# Fitting a nanobody to a proline and its neighboring arginines

A proline in a loop of the target, a VOC family protein from Tsukamurella, nestles among the side chains of a nanobody. Around it lies a site made mostly of loops and rich in arginine.

Target sequence: MAPPRFRQLVIDAADARRSAEFYRALLGLEYLPGDEPRDGAEDPGFIVLLGTDGRRLLGFQTVPAFARSTWPSMDVPQQLHLDFAARDDAELAEHHRRVLELGGTLVEDRLDDPEDPLRVYADLDGHPFCIFVAEQ

Starting nanobody: EVQLVESGGGLVQAGGSLRLFCAASGFTLSNSRVAWLRQAPGKRREWVALIKPGGRTEYADSVKDRFTISRDNAKNTVSLQMNSLKPEDTAIYFCAREDEYYSVLWGQGTQVTVSS

In silico complex, binder last:
Amino acid sequence: MAPPRFRQLVIDAADARRSAEFYRALLGLEYLPGDEPRDGAEDPGFIVLLGTDGRRLLGFQTVPAFARSTWPSMDVPQQLHLDFAARDDAELAEHHRRVLELGGTLVEDRLDDPEDPLRVYADLDGHPFCIFVAEQ
Amino acid sequence: EVQLVESGGGLVQAGGSLRLFCAASGFTLSNSRVAWLRQAPGKRREWVALIKPGGRTEYADSVKDRFTISRDNAKNTVSLQMNSLKPEDTAIYFCAREDEYYSVLWGQGTQVTVSS
């Protein structure tokens, strides 16, 4: 019996287009053909970004009323989060600037942690994600 | 071995019609999500039309009511009927479809040129 195939991770968003654009611009990704931005036409409620290998990677599902994460408090805990790697400190600094330009927010700066240096951000819908230096 | 091939492009006068075909070899297009996109000189590739596994179709506003996407299972093709063509429809047209591993397959493109 063959196992199910991984298809994509789905992220809830108040507006799937807005969330997809945030990650597309941050990660340099492309839309699944047919999910590109639409001039005047109503966007679909589910939008997909491809990874750099041309396969499905992230899906964005419009959920008009969901509770934002309150991380690091556990009142509304994160359920999952994404990790992104920078190649060195210069890239990490560039990614920080880029996240803020795109409307993300810095939630916690742990670069001084000798055991696990990283930064935690929130995306446009409050989902936490981390960026840190990791070698290729 | 596994390919998508576009055909049916050519030169046509404004107001005319063309029918493009997207043919698959090495796999079937039945019940597939297939998109048509186009790229004009000096512009980014833009989405044109989409047919979903259930047969539902969607169109860019610029081509709505002029273009029709359809599927022919017997010929293993998806087609794009283009009516009332305008010079701004001039572009290379591509079809795209995911393979069984969710990787996007692209054709080589077919040139459509609409003269005024």

Nothing here is measured experimentally; all structures and binding effects are computational predictions. Numbering runs sequentially along each chain, without an antibody scheme.

At the start, binder A35, L37, A96, V104 and W106 surround that proline, target P33. The binder's third binding loop, CDR3, meets target R5, R7 and R56. Each variant mutates the running best, initially the starting nanobody.

## The arginine-rich surface

How does predicted affinity change with E58Q in CDR2 and E100Y in CDR3?

Result: It falls sharply, and the variant cannot be placed reliably. Binder E58 originally forms a salt bridge with target R38, while E100 makes a backbone hydrogen bond to target R5. Removing negative charge beside arginines may be costly, but neither mutation is isolated.

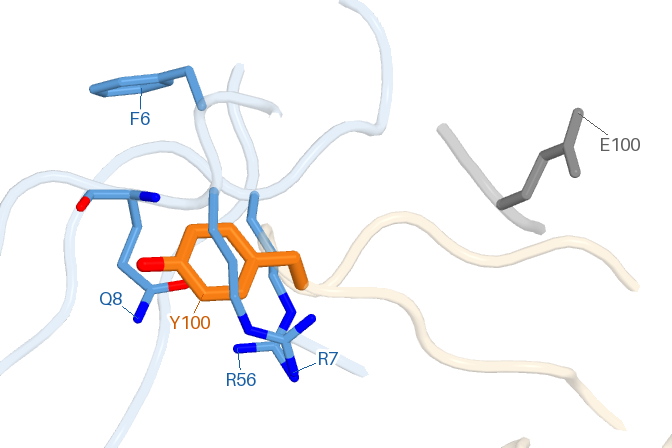
E100Y overlaid on the earlier pose, with the old side chain gray, the new one orange, and target F6, R7, Q8 and R56 blue. In every panel, a dashed line is a polar contact in that particular model; only those that persist from model to model count as bonds in the text.

What is your call on Y101R in CDR3: keep, cut or indifferent?

Result: Indifferent; predicted binding is about flat, so tyrosine stays. Either side chain only grazes target R55. Nearby, binder S103 gains contact with target G54, while binder Y102 loses target F6, R7 and its backbone bond to R56.

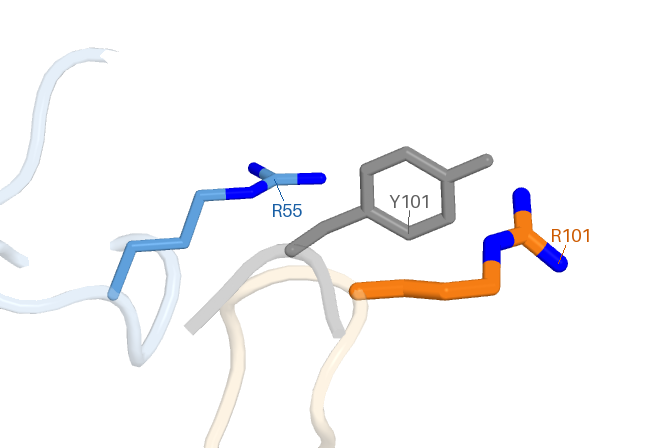
Y101R beside target R55.

Do E58Q and the CDR3 mutation Y102L tighten or loosen the modelled complex?

Result: They loosen it. Binder Q58 loses the salt bridge to target R38. Leucine merely brushes target R55, whereas tyrosine rests against target F6, R7 and R56 and pairs its backbone with R56. Either loss could matter.

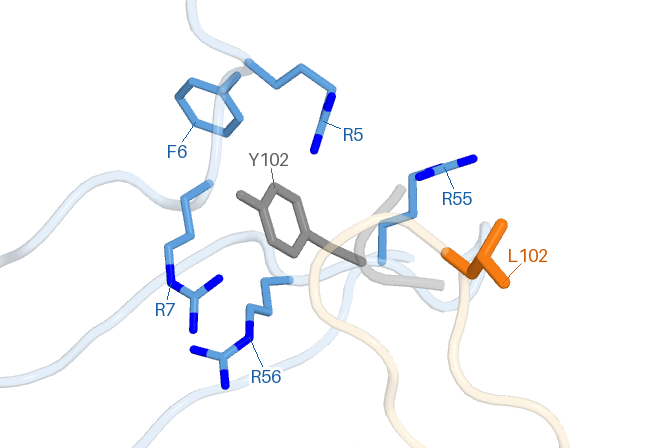
Y102L with target R5, F6, R7, R55 and R56.

## The proline loop and the adjoining patch

Should we expect improvement from R33Y in CDR1, L50S in CDR2 and V104S in CDR3?

Result: No, expect a steep decline, with no dependable structure. In the running best, binder R33 bonds to the target P33 backbone and pairs with target D35, binder V104 contacts target P33 and L50, and the binder's own L50 skims the loop. Losing both charge and hydrophobic surface plausibly undermines this arrangement.

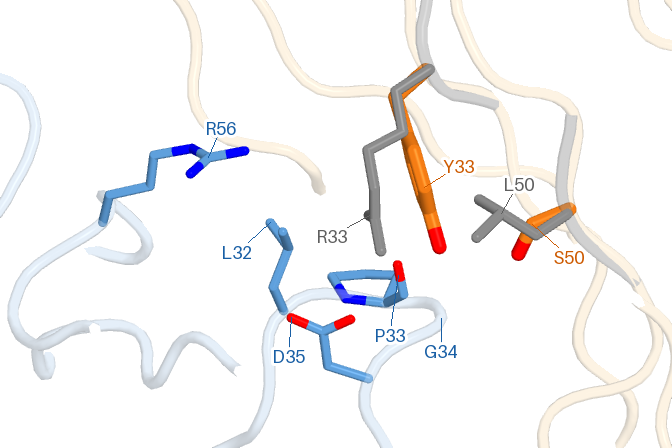
R33Y and L50S overlaid on the earlier pose, near target L32, P33, G34 and D35.

What happens to predicted affinity with A35L in CDR1 and Y102F?

Result: It rises, making this the running best. Binder L35 still touches target P33. F102 sheds the hydroxyl but keeps tyrosine's contacts and adds target R5; a flat ring can suit the long side chains of arginines. Binder Y101 also gains target R5, although binder R33 loses its salt bridge. Neither mutation can take sole credit.

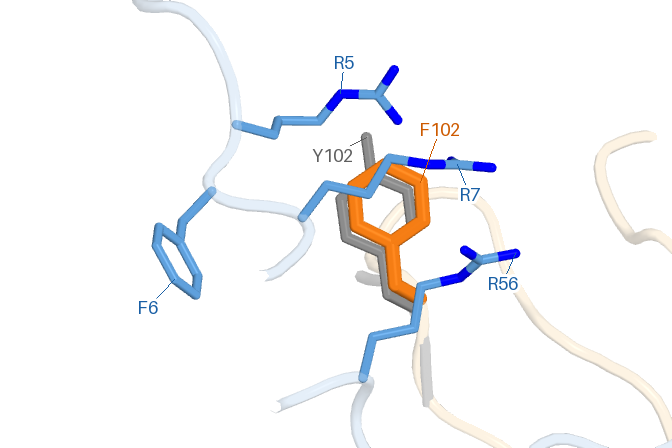
Y102F among target R5, F6, R7 and R56.

Keep, cut or indifferent: L35M, F102Y and V104P?

Result: Cut; predicted binding is far worse, and the placement is uncertain. Binder V104 shares a backbone hydrogen bond with target G54. Proline lacks a backbone NH and restricts the chain, so it may disrupt that pairing, though the other mutations could contribute.

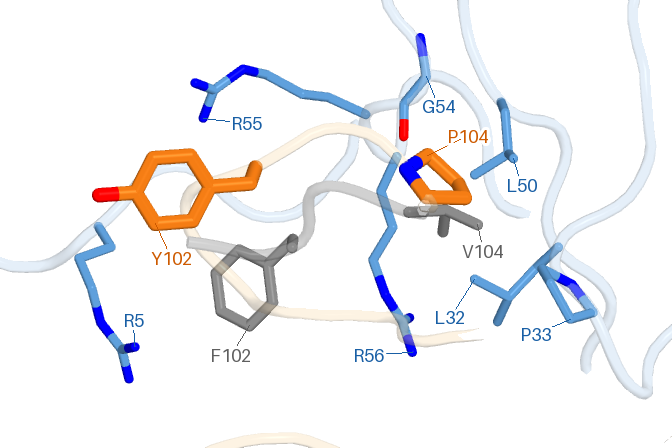
F102Y and V104P overlaid on the earlier pose, near target R5, P33, L50, G54 and R56.

## CDR3 along target G54, R55 and R56

In the model, does S103T in CDR3 tighten or loosen the complex?

Result: It loosens it. Threonine retains serine's contact with target R55 and adds a hydrogen bond, but binder Y101 loses target R5 and binder R44 loses target P37. The branched side chain may shift its neighbors at a cost the new bond cannot repay.

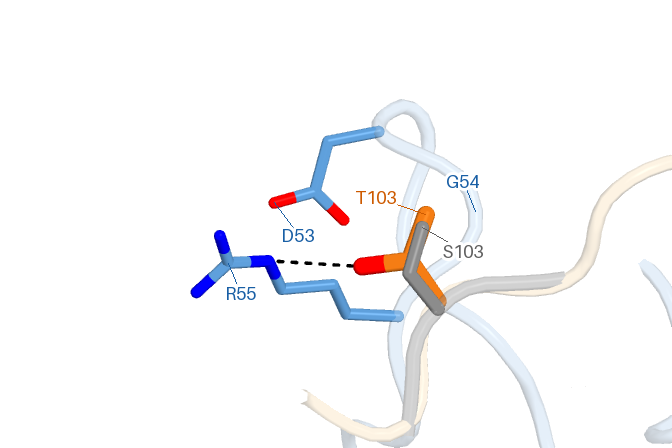
S103T beside target D53, G54 and R55.

Would S103T together with N31D in CDR1 improve the binder?

Result: No, expect a decline. Binder position 31 has no lasting target contact in either form. T103 again bonds to target R55 while binder Y101 loses target R5, echoing the single mutation.

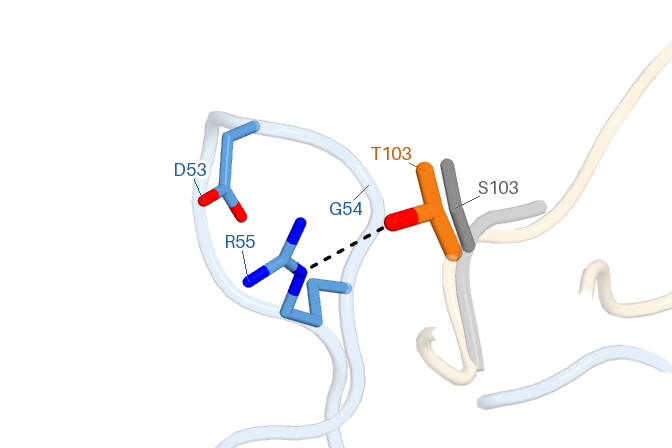
S103T in the N31D variant, with target D53, G54 and R55.

Where does predicted affinity go with L35N, S103T and the CDR3 mutation E98M?

Result: It drops steeply, leaving no trustworthy pose. Methionine cannot reproduce the salt bridge from binder E98 to target R56, and asparagine makes a position facing target P33 polar. Both are plausible costs on top of S103T.

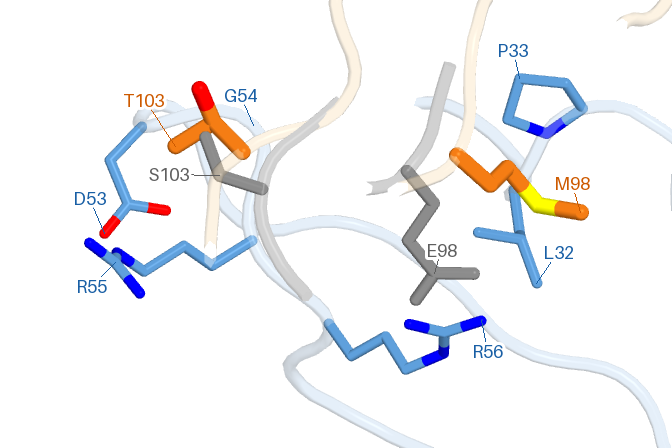
E98M and S103T with target L32, P33, R55 and R56.

Would you keep, cut or shrug at R33Y, Y101P and V104A?

Result: Cut; modelled binding worsens greatly, and no reliable arrangement emerges. Proline could disturb the backbone bond from binder position 101 to target R55, alanine offers less surface to target P33 and L50, and tyrosine may not preserve binder R33's bond to the proline loop. These effects cannot be separated.

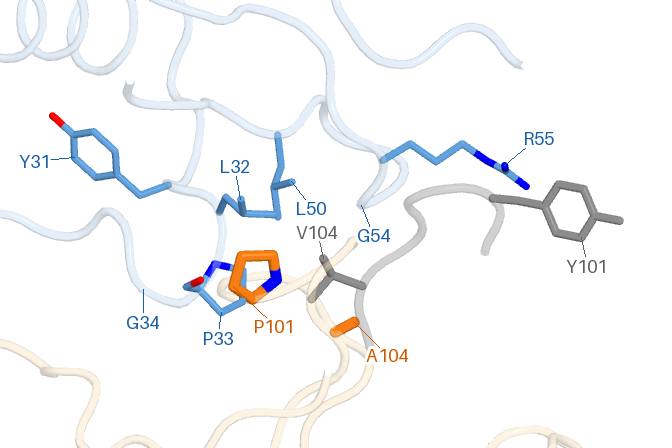
Y101P and V104A overlaid on the earlier pose, near target P33, L50, G54 and R55.

Is the modelled complex tighter or looser with L35T, E100Q and Y101D?

Result: Looser. Binder T35 adds a hydrogen bond to the target P33 backbone, and binder positions 100 and 101 keep their backbone bonds. However, D101 gives up tyrosine's contact with target R5, and binder S103 no longer leans on target R55. The aspartate forms no salt bridge despite the nearby arginines.

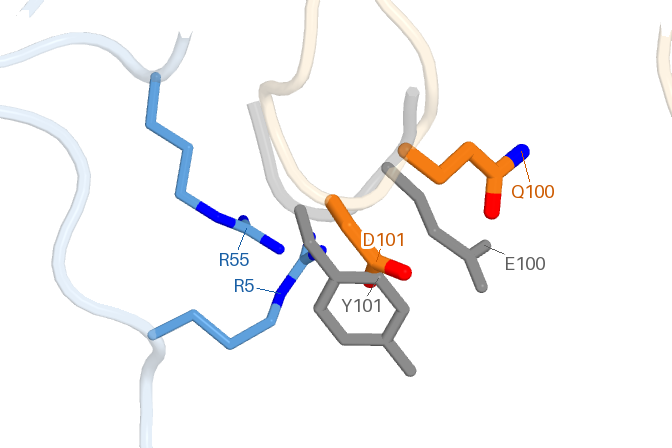
Y101D and E100Q beside target R5 and R55.

If we introduce L35A, Y101Q and S103T, should the binder improve?

Result: Yes, improvement is expected, and this becomes the running best. Restored binder A35 still meets target P33, while binder R33 regains target L32 and its salt bridge to target D35. Q101 keeps the backbone bond to target R55, and T103 rests against that arginine. Since S103T alone is unfavorable, its companions apparently outweigh or alter its effect.

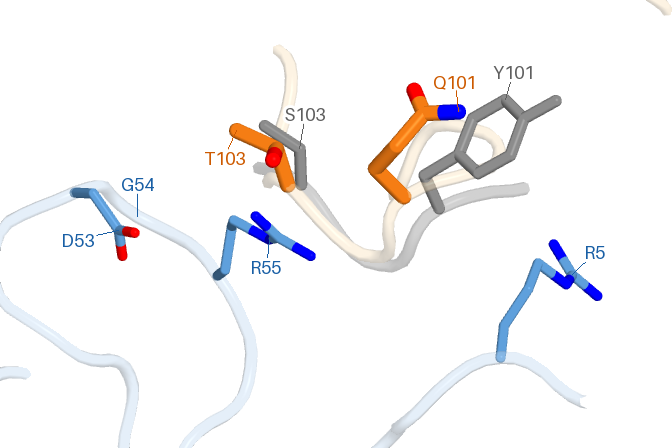
S103T and Y101Q with target R5, D53, G54 and R55.

## The patch around target F6 and R7

How does predicted affinity respond to R33K, F102V and T103I?

Result: It falls a long way, and the pose is unresolved. Lysine keeps binder R33's charge but has less reach, valine removes the ring beside target F6 and R7, and isoleucine adds bulk by target R55. Any of these might contribute.

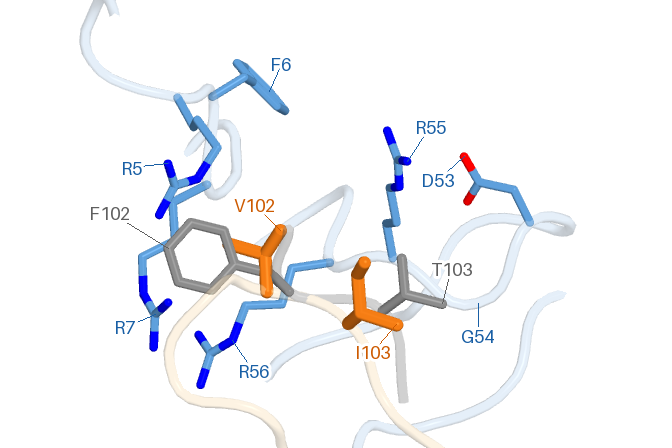
F102V and T103I with target R5, F6, R7, R55 and R56.

What is the call on binder mutations L50F, E100Q and F102D?

Result: Cut; predicted binding is much weaker. Binder F50 only skims target R38, and Q100 retains its backbone bond. D102 forms salt bridges with target R5, R7 and R56, but loses target F6 and the backbone pairing with R56. Binder R33 also loses target D35. Exposed charge pairs compete with water and may be a poor trade for a fitted ring.

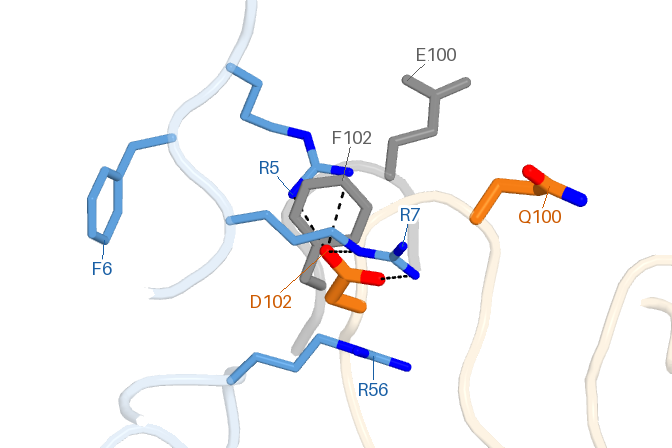
F102D and E100Q among target R5, F6, R7 and R56.

Do Q101E and F102L tighten or loosen the computed complex?

Result: They loosen it greatly. Binder E101 loses the backbone bond to target R55, and L102 surrenders the ring's contacts, scarcely reaching that arginine. Both variants with leucine here lose this patch, suggesting that hydrophobicity alone is insufficient.

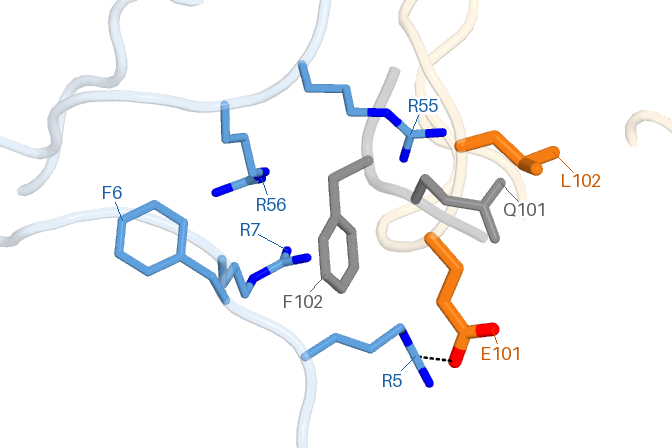
F102L and Q101E with target R5, F6, R7, R55 and R56.

## CDR1 and the flanks of binder F102

Should we expect S32P in CDR1 to improve the binder?

Result: Yes, predicted binding improves, and the mutation joins the running best. Neither serine nor proline holds a target contact, and binder L37 loses target P33, so the contacts offer no clear explanation. Proline might steady the loop carrying binder R33.

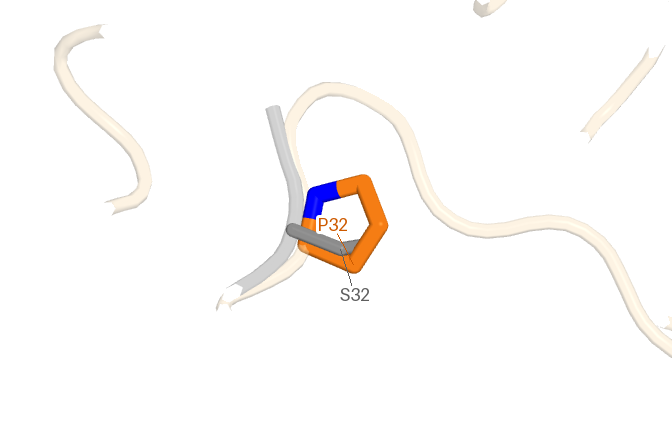
S32P, with no target residue close enough to draw.

What do E100Y, T103D and V104M do to predicted affinity?

Result: It falls sharply. Binder D103 gains a salt bridge to target R55, but Y100 loses the backbone bond to target R5. M104 still touches target P33 and L50 yet no longer pairs with target G54, and binder F102 loses target F6. Together, the mutations may pull CDR3 out of alignment.

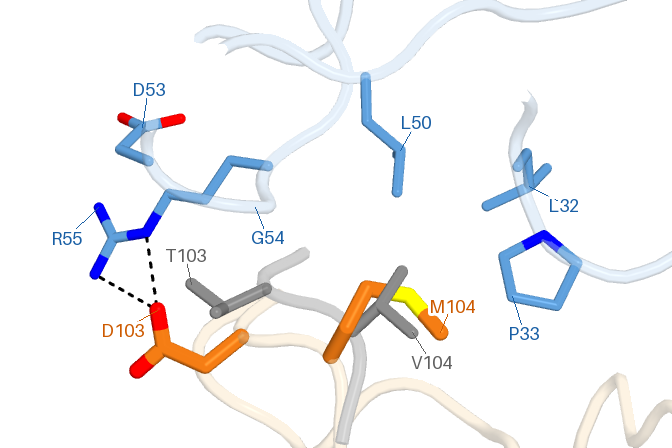
V104M and T103D with target P33, L50, G54 and R55.

Keep, cut or indifferent: Q101W?

Result: Cut; predicted binding is far worse. Tryptophan preserves the backbone bond to target R55 and adds contact with target R5, much as tyrosine does in an earlier running best. The contacts do not explain this decline.

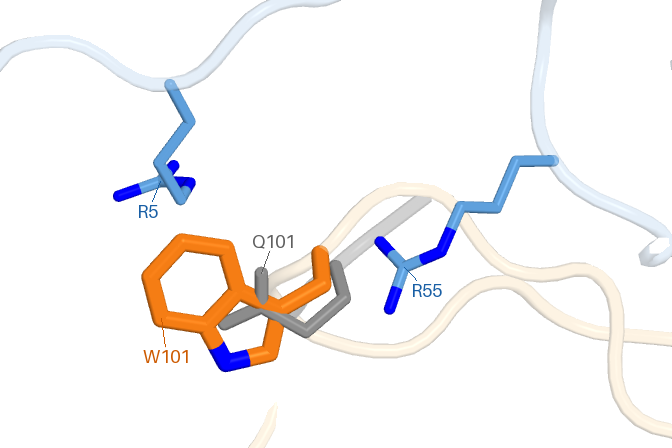
Q101W beside target R5 and R55.

## What the target wants

The best design overall carries S32P, Y101Q, Y102F and S103T. It is predicted to bind far better than the start, with a confidently modelled interface.

Final sequence: EVQLVESGGGLVQAGGSLRLFCAASGFTLSNPRVAWLRQAPGKRREWVALIKPGGRTEYADSVKDRFTISRDNAKNTVSLQMNSLKPEDTAIYFCAREDEQFTVLWGQGTQVTVSS

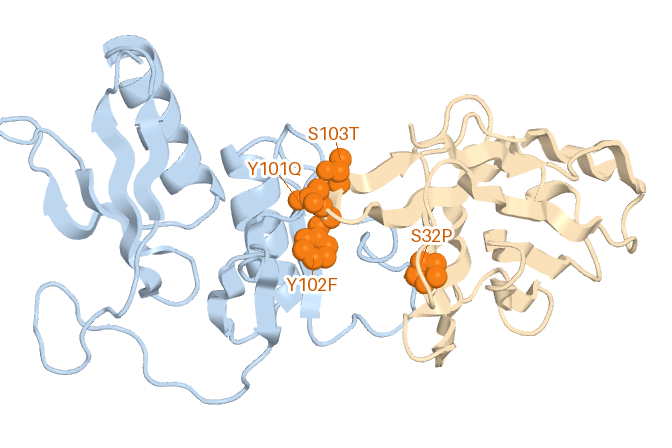
The final complex, with the target pale blue, the binder pale orange and side chains that differ from the start as orange spheres.

The predictions favor a hydrophobic cradle for target P33, made of binder A35, A96, V104 and W106. Around it, they favor specific charge pairs: binder R33 with target D35, binder E58 with target R38, and binder E98 with target R56. Every variant replacing binder R33, E58, E98, E100 or V104 fares worse, though always with other mutations present.

Along CDR3, the predictions favor an aromatic ring at binder position 102, phenylalanine in the best design, and intact backbone bonds to target R5, G54, R55 and R56. Binder Q101 and T103 are supported only in combination with A35, whereas P32 helps as a single mutation.

They argue against tryptophan at binder position 101 and, less directly, against prolines at 101 or 104 and new salt bridges gained at the expense of the ring or the backbone pairing.